Target: the bacterial RNA-binding protein KhpA

Target sequence: MADQVEDIVSLVESVVVPLIDYPDEFEIVGNETDGTLLVEMRVNPEDAGKVIGRQGRVIKAIRTLARAAASRANMHVEVELLD

Starting binder: SKEKSEYDEFIEKLVQKVKKRWEKIIEALGKEDDLDKDIEKVLIIILEVIIKNQLKKGKKKKPSEKKIEEILEKVMGKVKIILKFVIKHKNDDN

Predicted starting complex, target first:
Amino acid sequence: MADQVEDIVSLVESVVVPLIDYPDEFEIVGNETDGTLLVEMRVNPEDAGKVIGRQGRVIKAIRTLARAAASRANMHVEVELLD
Amino acid sequence: SKEKSEYDEFIEKLVQKVKKRWEKIIEALGKEDDLDKDIEKVLIIILEVIIKNQLKKGKKKKPSEKKIEEILEKVMGKVKIILKFVIKHKNDDN
């Protein structure tokens, strides 16, 4: 169970870090409750637009990838980019 | 313009390369539901943005085949490894 949470968090990190210019300011945590995983991440403000993309295109893609991994682990996932 | 035409060609090549690599990942992980097609699409989106960002840093106007292959190997290799571990642990009834 905890290994699956860490694996999903690592998946999100592995696609986000190449998108950003300031990876040393990247933060990510995952918290699981009753089969729902909340993945929260923070980036340098100058990188937020790269993670979101036009019309949310990139963050939606990241969410879809995370959901695919979580579904295989019988979990629900929500991915949030914090201020 | 010429830039738009070259970008369209880059997207076509990227789509084909992602499809090939994704098919191999699916075969290694086992056949799955309709999410497999959605994952393919989102990987193309993510990789397109990654490559675009890398080109701006290098001040290049178009991606080389070598650069495309490097990025694909880096990103999709990690995706495969992580998805394999998640699936391996799925069979626990906890």
């Amino acid at each position: 169970m905890a290994d699956q949470v860490e694996d999903i968090v690592s998946l999100v990190e592995s696609v986000v870090v190449p998108l950003i210019d300031y990876p040393d300011e990247f933060e990510i945590v995952g918290n699981e409750t009753d089969g729902t995983l909340l993945v929260e991440m923070r980036v340098n403000p100058e990188d937020a637009g790269k993670v979101i993309g036009r019309q949310g295109r990139v963050i939606k893609a990241i969410r879809t990838l995370a959901r695919a991994a979580a579904s295989r682990a019988n979990m629900h996932v929500e991915v949030e980019l914090l201020d | 313009s010429k830039e738009k035409s070259e970008y369209d060609e880059f997207i076509e090549k990227l789509v084909q390369k992602v499809k090939k690599r994704w098919e191999k990942i699916i075969e290694a992980l086992g056949k799955e539901d309709d999410l497999d097609k959605d994952i393919e699409k989102v990987l193309i989106i993510i990789l397109e943005v990654i490559i675009k960002n890398q080109l701006k840093k290098g001040k290049k106007k178009k991606p080389s085949e070598k650069k495309i292959e490097e990025i694909l190997e880096k990103v999709m290799g990690k995706v495969k490894i992580i998805l394999k571990f998640v699936i391996k642990h799925k069979n626990d009834d906890n």

All structures and binding effects here are computed predictions, presumably reasonable but not measured.

## Variant 1

Q: Binder Ile39 touches target Ala68, and binder Val42 meets target Ala61, Thr64 and Leu65. Do p.Ile39Leu and p.Val42Ala, both in helix 2, reduce affinity?

A: No, predicted affinity increases, and this becomes the current lead. The binder shifts, its Leu39 adding target Thr64 and Leu65 while Ala42 keeps valine's partners. Together they may fit this target helix more closely.

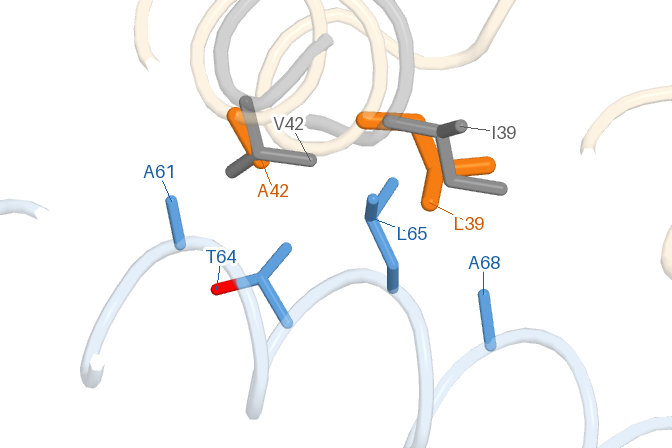
Replacements p.Val42Ala and p.Ile39Leu (old side chains gray, new orange) beside target Ala61, Thr64, Leu65 and Ala68 (blue). Only one of the repeated predictions is pictured each time, with dashes for its possible hydrogen bonds; only those that persist from model to model count as bonds in the text.

## Variant 2

Q: Binder Leu39 and Ile45 line the target's Arg57–Ala68 stretch, binder Ile50 meets target Pro18 and Leu19, and binder Asn53 hydrogen-bonds to that proline's backbone. How do p.Leu39Tyr, p.Ile45Lys, p.Ile50Leu and p.Asn53Arg rate?

A: Harmful to predicted binding. Binder Leu50 keeps its partners, but Tyr39 retains only target Leu65, and binder Lys45 and Arg53 merely graze the surface. Thinner packing and the lost hydrogen bond may both contribute.

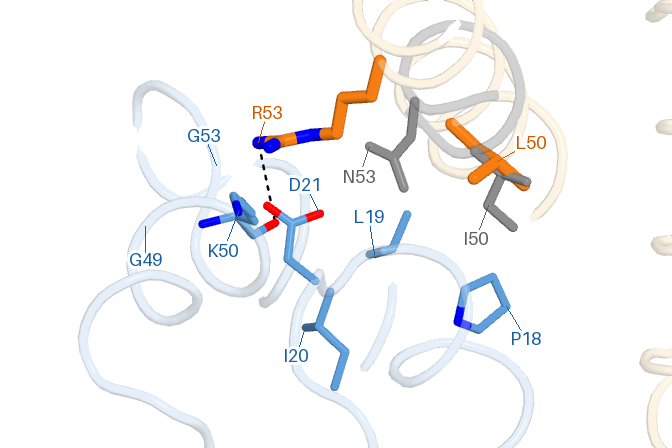
Replacements p.Asn53Arg and p.Ile50Leu near target Pro18, Leu19 and Lys50.

## Variant 3

Q: Binder Ile45 contacts target Arg57, Val58 and Ala61, while binder Ile82, in helix 3, meets target Leu11 and Val15. What is the expected outcome of p.Ile45Val and p.Ile82Thr?

A: Probably diminished binding. In a shifted pose, binder Val45 keeps its partners, but Thr82 disengages and nearby Lys78 and Phe85 lose contacts, suggesting a loosened helix 3.

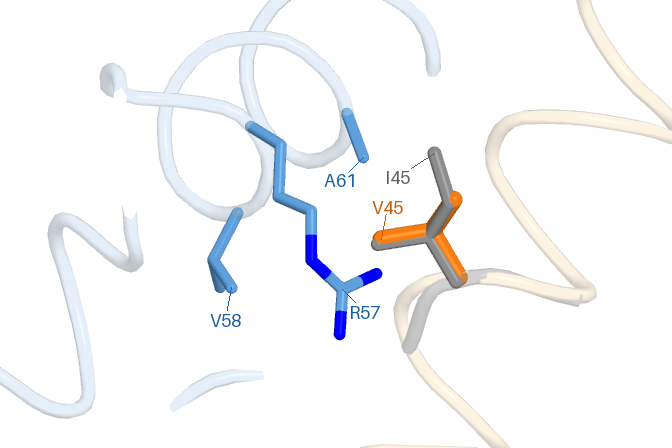
Replacement p.Ile45Val beside target Arg57, Val58 and Ala61.

## Variant 4

Q: Binder Asp38 grazes target Thr64, and binder Ala42 sits against target Ala61, Thr64 and Leu65. If p.Asp38Gln and p.Ala42Met were the only differences from the current lead, would binding remain the same?

A: No, it is predicted to fall sharply. The binder cannot be placed reliably, so its contacts are unknown. Methionine may be too bulky here.

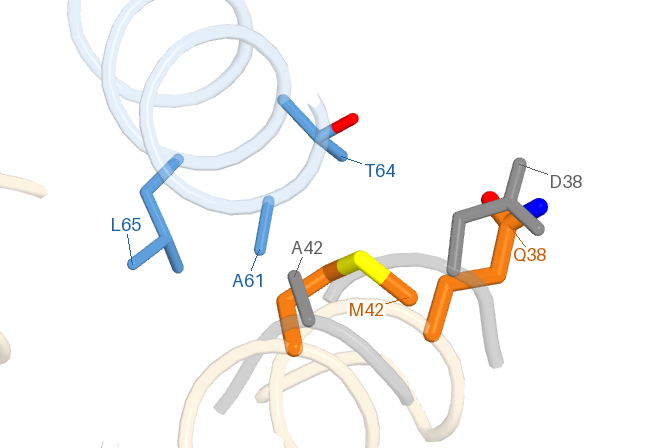
Replacements p.Ala42Met and p.Asp38Gln with target Ala61, Thr64 and Leu65.

## Variant 5

Q: Binder loop residue Phe85 touches target Asp7, Ser10 and Leu11, while the binder's terminal Asn94 has no lasting contact. Suppose p.Phe85Leu and p.Asn94Val were present: would this be a poorer binder?

A: No, a better one is predicted, and both carry forward. Binder Leu85 keeps target Asp7 and Leu11 and adds a backbone hydrogen bond to target Arg72. That bond may explain the gain, since binder Val94 stays unengaged.

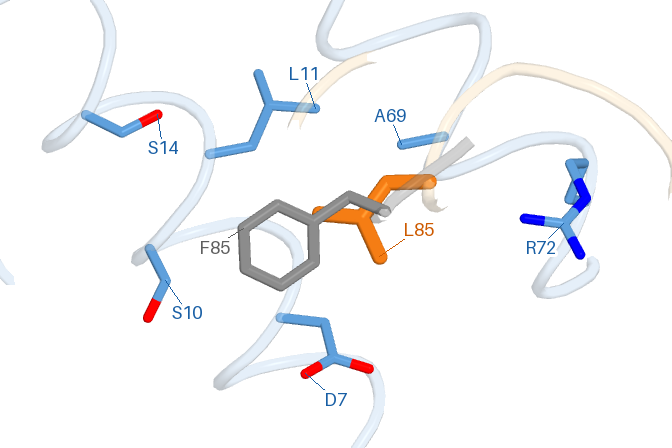
Replacement p.Phe85Leu near target Asp7, Ser10, Leu11 and Arg72.

## Variant 6

Q: Binder Ala42 faces target Ala61, Thr64 and Leu65, while binder Ile50, Asn53 and, faintly, Gln54 meet target Pro18. Do p.Ala42Thr, p.Ile50Leu, p.Asn53Asp and p.Gln54Met reduce affinity?

A: Yes, modelled affinity decreases. Binder Thr42 and Leu50 keep their partners, but Asp53 loses the backbone hydrogen bond, Met54 disengages, and Leu39 loses packing. Aspartate lacks asparagine's amide donor, which may contribute.

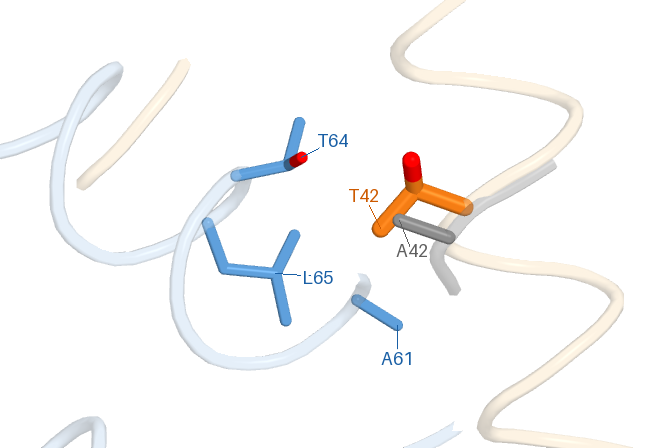
Replacement p.Ala42Thr against target Ala61, Thr64 and Leu65.

## Variant 7

Q: Binder Val49 rests on target Leu19, and binder Asn53 bonds to target Pro18's backbone. How do p.Val49Ala and p.Asn53His rate?

A: Neutral, the prediction suggests, so the current lead stays. Binder Ala49 makes only faint contact, while His53 hydrogen-bonds to target Asp21 and the backbone of target Leu19 and Ile20. New bonds may offset lost packing.

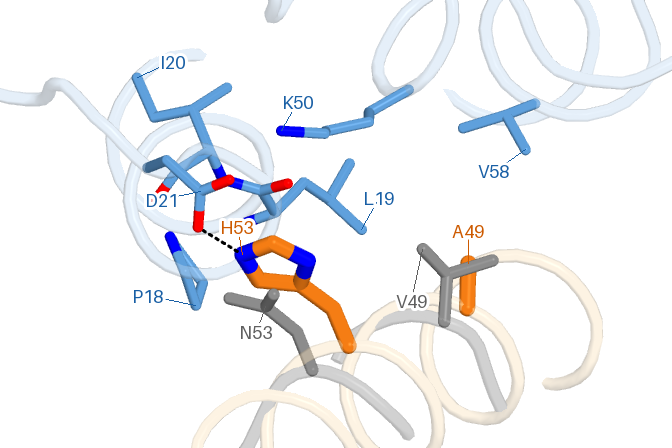
Replacements p.Asn53His and p.Val49Ala near target Leu19, Ile20, Asp21 and Val58.

## Variant 8

Q: Binder Ile45 spans target Arg57, Val58 and Ala61, and binder Ile87 makes a backbone hydrogen bond to target Arg72. What is the expected outcome of p.Ile45Trp and p.Ile87Gly?

A: Probably weaker binding. Binder Gly87 keeps that bond, but Trp45 reaches only target Arg57. The large ring may fit poorly, or glycine may loosen the loop.

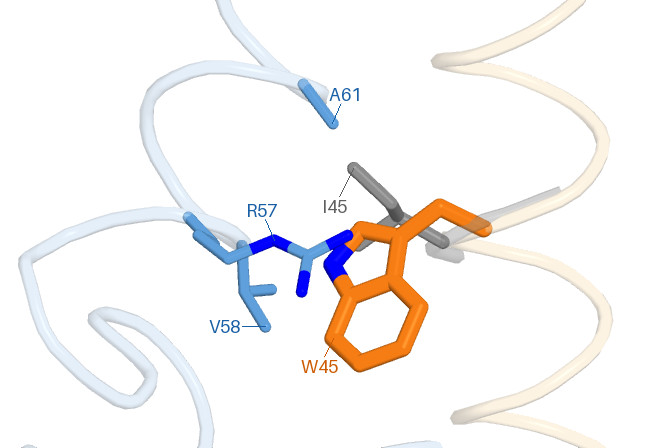
Replacement p.Ile45Trp beside target Arg57, Val58 and Ala61.

## Variant 9

Q: Binder Leu39 meets target Thr64, Leu65 and Ala68, and binder Asn53 bonds to target Pro18. Binder Leu85 touches target Asp7, Leu11 and Arg72, the last also grazed by binder Lys88. With only p.Leu39Tyr, p.Asn53Trp, p.Leu85Asp and p.Lys88Met, would binding remain the same?

A: No, it is predicted to decrease. Binder Tyr39 only skims its partners, Asp85 and Met88 disengage, and Trp53 trades the hydrogen bond for contact with target Asp21. Losing both leucines' nonpolar packing plausibly matters.

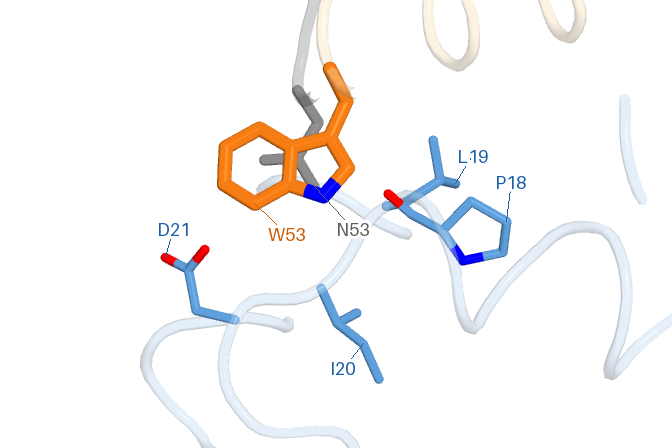
Replacement p.Asn53Trp near target Pro18, Leu19, Ile20 and Asp21.

## Variant 10

Q: Binder Asp38 brushes target Thr64, and binder Ile50 lies against target Pro18 and Leu19. Suppose p.Asp38Glu and p.Ile50Trp were present: would this be a poorer binder?

A: Yes, a poorer one is predicted. Both new residues keep the old partners, but the pose shifts and binder Asn53 and Lys78 lose target Pro18. Tryptophan's bulk may displace them.

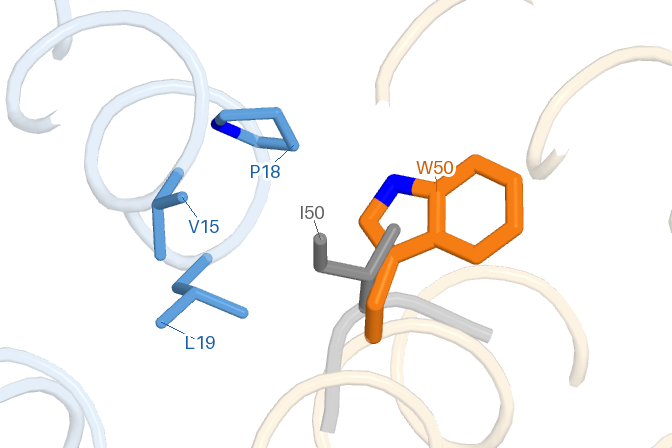
Replacement p.Ile50Trp beside target Val15, Pro18 and Leu19.

## Variant 11

Q: Binder Val18 and Trp22, in helix 1, lack stable target contacts. Binder Ile45 meets target Arg57, Val58 and Ala61, and binder Ile82 meets target Val15 and Leu65. Do p.Val18Gln, p.Trp22Phe, p.Ile45Leu and p.Ile82Gln reduce affinity?

A: No, predicted affinity rises greatly, and this becomes the current lead. Binder Gln82 hydrogen-bonds to target Asp7's backbone and touches target Leu11. Binder Leu45 keeps only target Arg57, and binder Gln18 and Phe22 remain unengaged.

In the shifted pose, binder Glu32 and Asp34 form salt bridges with target Arg72, and binder Leu35 rests against it. These polar anchors may explain the gain, though no single replacement can be credited.

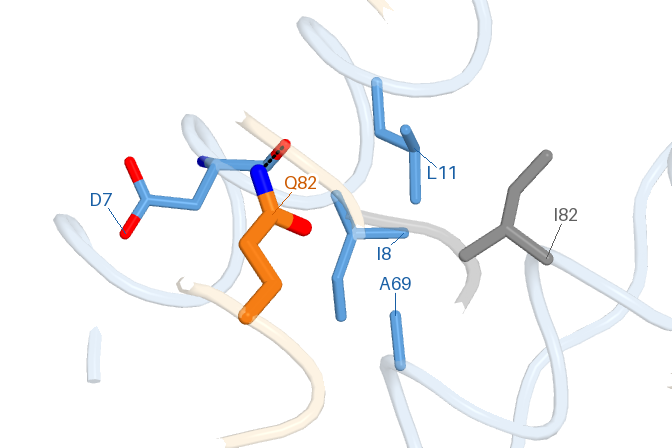
Replacement p.Ile82Gln near target Asp7, Ile8, Leu11 and Ala69, with the old binder overlaid on the new pose.

## Variant 12

Q: Binder Asp36 forms a salt bridge with target Arg67, and binder Gln82 bonds to target Asp7. Binder Leu39 and Leu83 cover target Thr64, Leu65, Ala68 and Ala69 between them. How do p.Asp36Glu, p.Leu39Tyr, p.Gln82Lys and p.Leu83Arg rate?

A: Very harmful to predicted binding. In a different pose, binder Glu36 and Lys82 disengage, Tyr39 loses target Thr64, and binder Arg83 only grazes target Glu6. Arginine probably suits the alanine patch poorly.

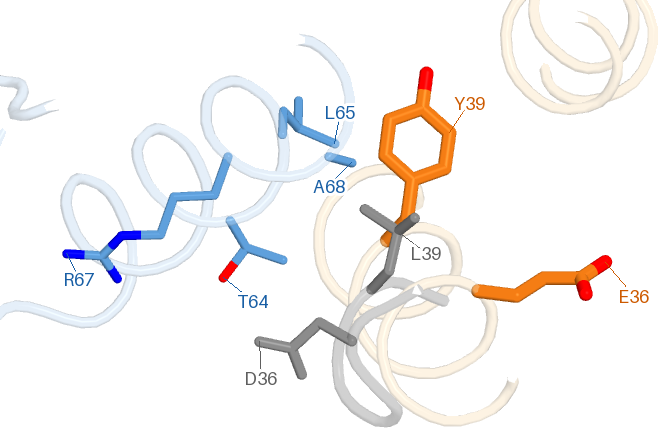
Replacements p.Leu39Tyr and p.Asp36Glu beside target Thr64, Leu65, Arg67 and Ala68.

## Variant 13

Q: Binder Asp34 and Asp36 pair with target Arg72 and Arg67, respectively. Binder Gln54 bonds to target Pro18's backbone, and binder Leu83 covers target Ala68 and Ala69. What is the expected outcome of p.Asp34Ile, p.Asp36Ser, p.Gln54Phe and p.Leu83Ala?

A: Probably much weaker binding. Binder Ile34, Ser36 and Phe54 lose their hold, and Ala83 just brushes target Leu11. Removing charge pairs, a hydrogen bond and nonpolar bulk together is the likely cause.

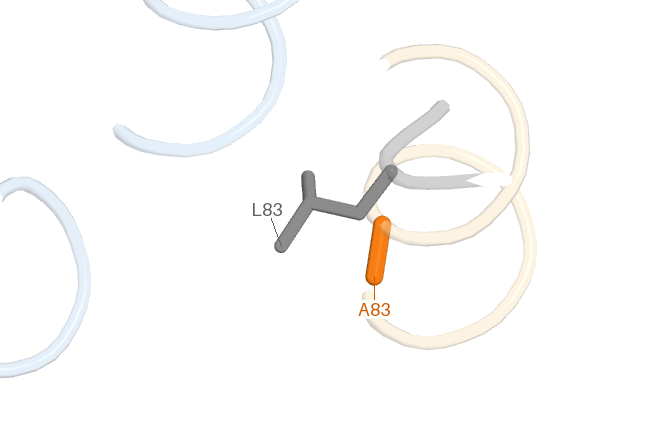
Replacement p.Leu83Ala, with the old binder overlaid on the new pose and no target residue close enough to draw.

## Variant 14

Q: Neither binder Phe10, in helix 1, nor Asn91, in its tail, steadily contacts the target. If p.Phe10Ala and p.Asn91Lys were the only differences, would binding remain the same?

A: No, a steep decrease is predicted. Neither new residue engages, yet binder Leu35, Asp36 and Val75 lose contacts. The cause is unclear, though removing phenylalanine might weaken the binder's fold.

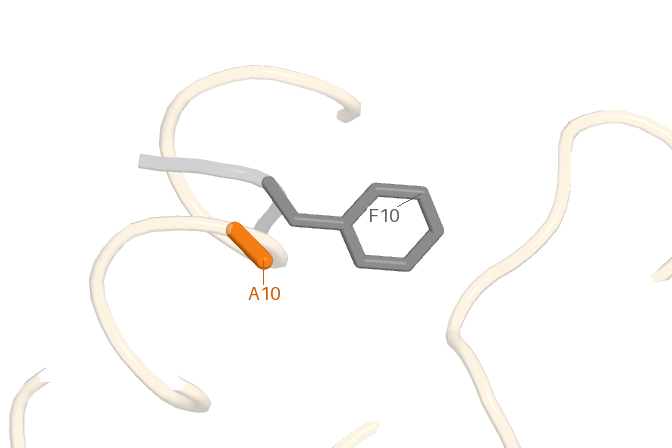
Replacement p.Phe10Ala, with the old binder overlaid on the new pose and no target residue within drawing range.

## Variant 15

Q: Binder Leu39 covers target Thr64, Leu65 and Ala68, and binder Leu83 meets target Ala68, Ala69 and Arg72. Suppose p.Leu39Lys and p.Leu83Glu were present: would this be a poorer binder?

A: Yes, a far poorer one is predicted. Binder Glu83 disengages and Lys39 retains only target Ala68. Burying charges on this largely nonpolar patch is probably costly.

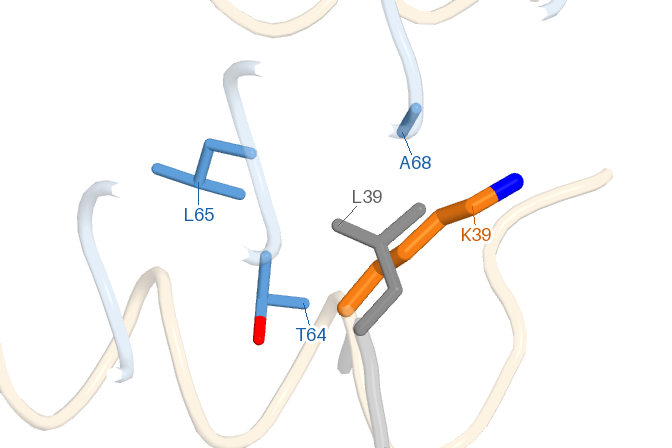
Replacement p.Leu39Lys beside target Thr64, Leu65 and Ala68.

## Variant 16

Q: Binder Asp38 grazes target Thr64, and binder Asn91 has no stable target partner. Do p.Asp38Lys and p.Asn91Lys reduce affinity?

A: Yes, predicted affinity drops sharply. Binder Lys38 settles against target Thr64, but the pose shifts and binder Glu32, Asp34 and Leu35 lose target Arg72. Added positive charge may disfavor this arginine-bearing surface.

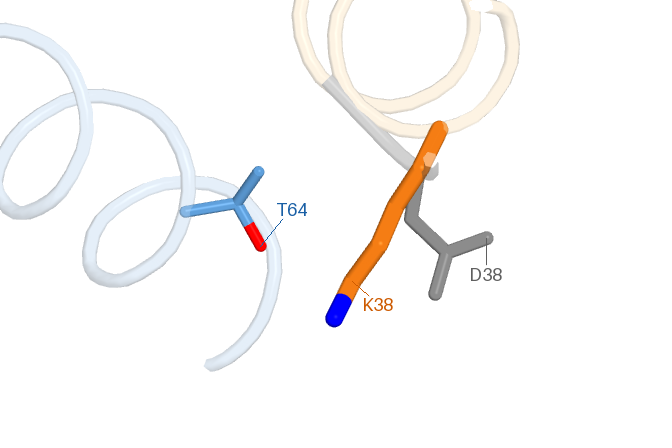
Replacement p.Asp38Lys beside target Thr64.

## Variant 17

Q: Binder Leu14, in helix 1, and Asn91 both lack lasting target contacts. How do p.Leu14Ile and p.Asn91Lys rate?

A: Very harmful, by prediction. Neither new residue engages, yet the binder's acidic loop loses target Arg72, for no evident reason. Every variant carrying p.Asn91Lys fares badly, but none isolates it.

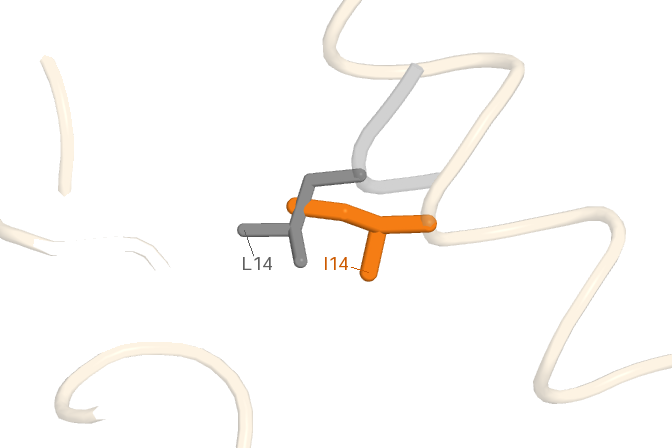
Replacement p.Leu14Ile, with no target residue near enough to draw.

## Variant 18

Q: Binder Glu32 and Leu35 hold target Arg72, binder Asp36 pairs with target Arg67, and binder Gln54 bonds to target Pro18. What is the expected outcome of p.Glu32Arg, p.Leu35Ile, p.Asp36Ser and p.Gln54Arg?

A: Probably greatly diminished binding. Binder Arg32, Ile35 and Ser36 disengage, Asp34 loses its salt bridge, and Arg54 only skims target Pro18. The loop presumably no longer complements the target's arginines.

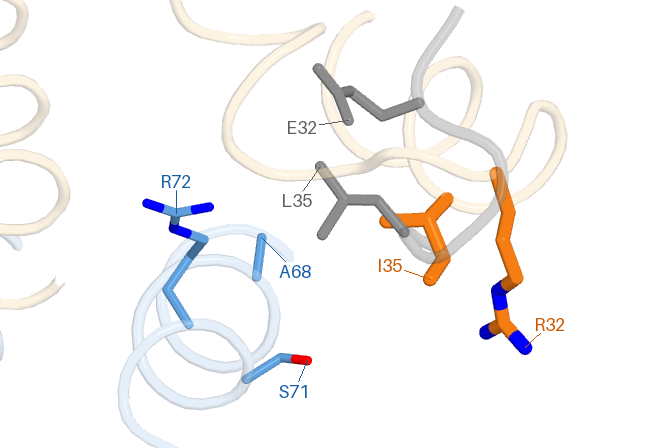
Replacements p.Leu35Ile and p.Glu32Arg near target Ala68, Ser71 and Arg72.

## What the predictions favor

Variant 11 is the best overall, with far better predicted binding than the start. It carries p.Val18Gln, p.Trp22Phe, p.Ile39Leu, p.Val42Ala, p.Ile45Leu, p.Ile82Gln, p.Phe85Leu and p.Asn94Val.

Final binder: SKEKSEYDEFIEKLVQKQKKRFEKIIEALGKEDDLDKDLEKALILILEVIIKNQLKKGKKKKPSEKKIEEILEKVMGKVKIQLKLVIKHKNDDV

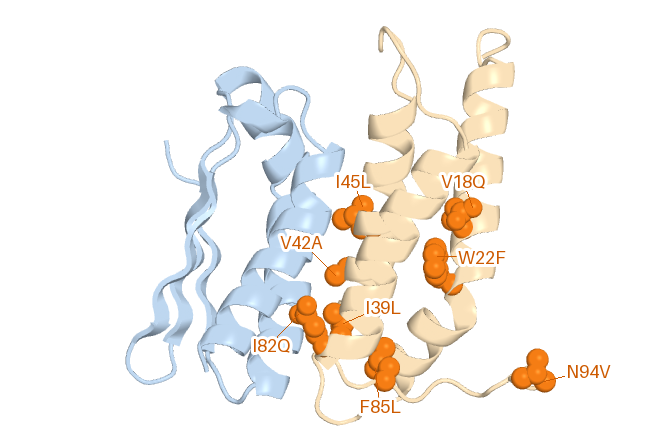
The final complex, with the target pale blue, the binder pale orange and side chains differing from the start as orange spheres.

The predictions favor an aliphatic center. Binder Leu39, a small Ala42, Leu45, Val79 and Leu83 cover the target helix from Arg57 to Ala69, while binder Ile46, Val49, Ile50, Ile71 and Val75 reach target Val15, Pro18 and Leu19.

Around it, they favor acids at binder positions 32, 34 and 36, facing target Arg72 and Arg67. They also favor hydrogen-bonding side chains: binder Asn53 and Gln54 meet the target backbone around Pro18, and binder Gln82 meets it at Asp7.

Although replacements always come in groups, the predictions argue against tyrosine or lysine at binder position 39, larger residues at 42, tryptophan at 45 or 50, and charge or alanine at 83. They also disfavor stripping the loop's acids, and suggest caution at binder positions 10, 14 and 91, even though these lie outside the interface.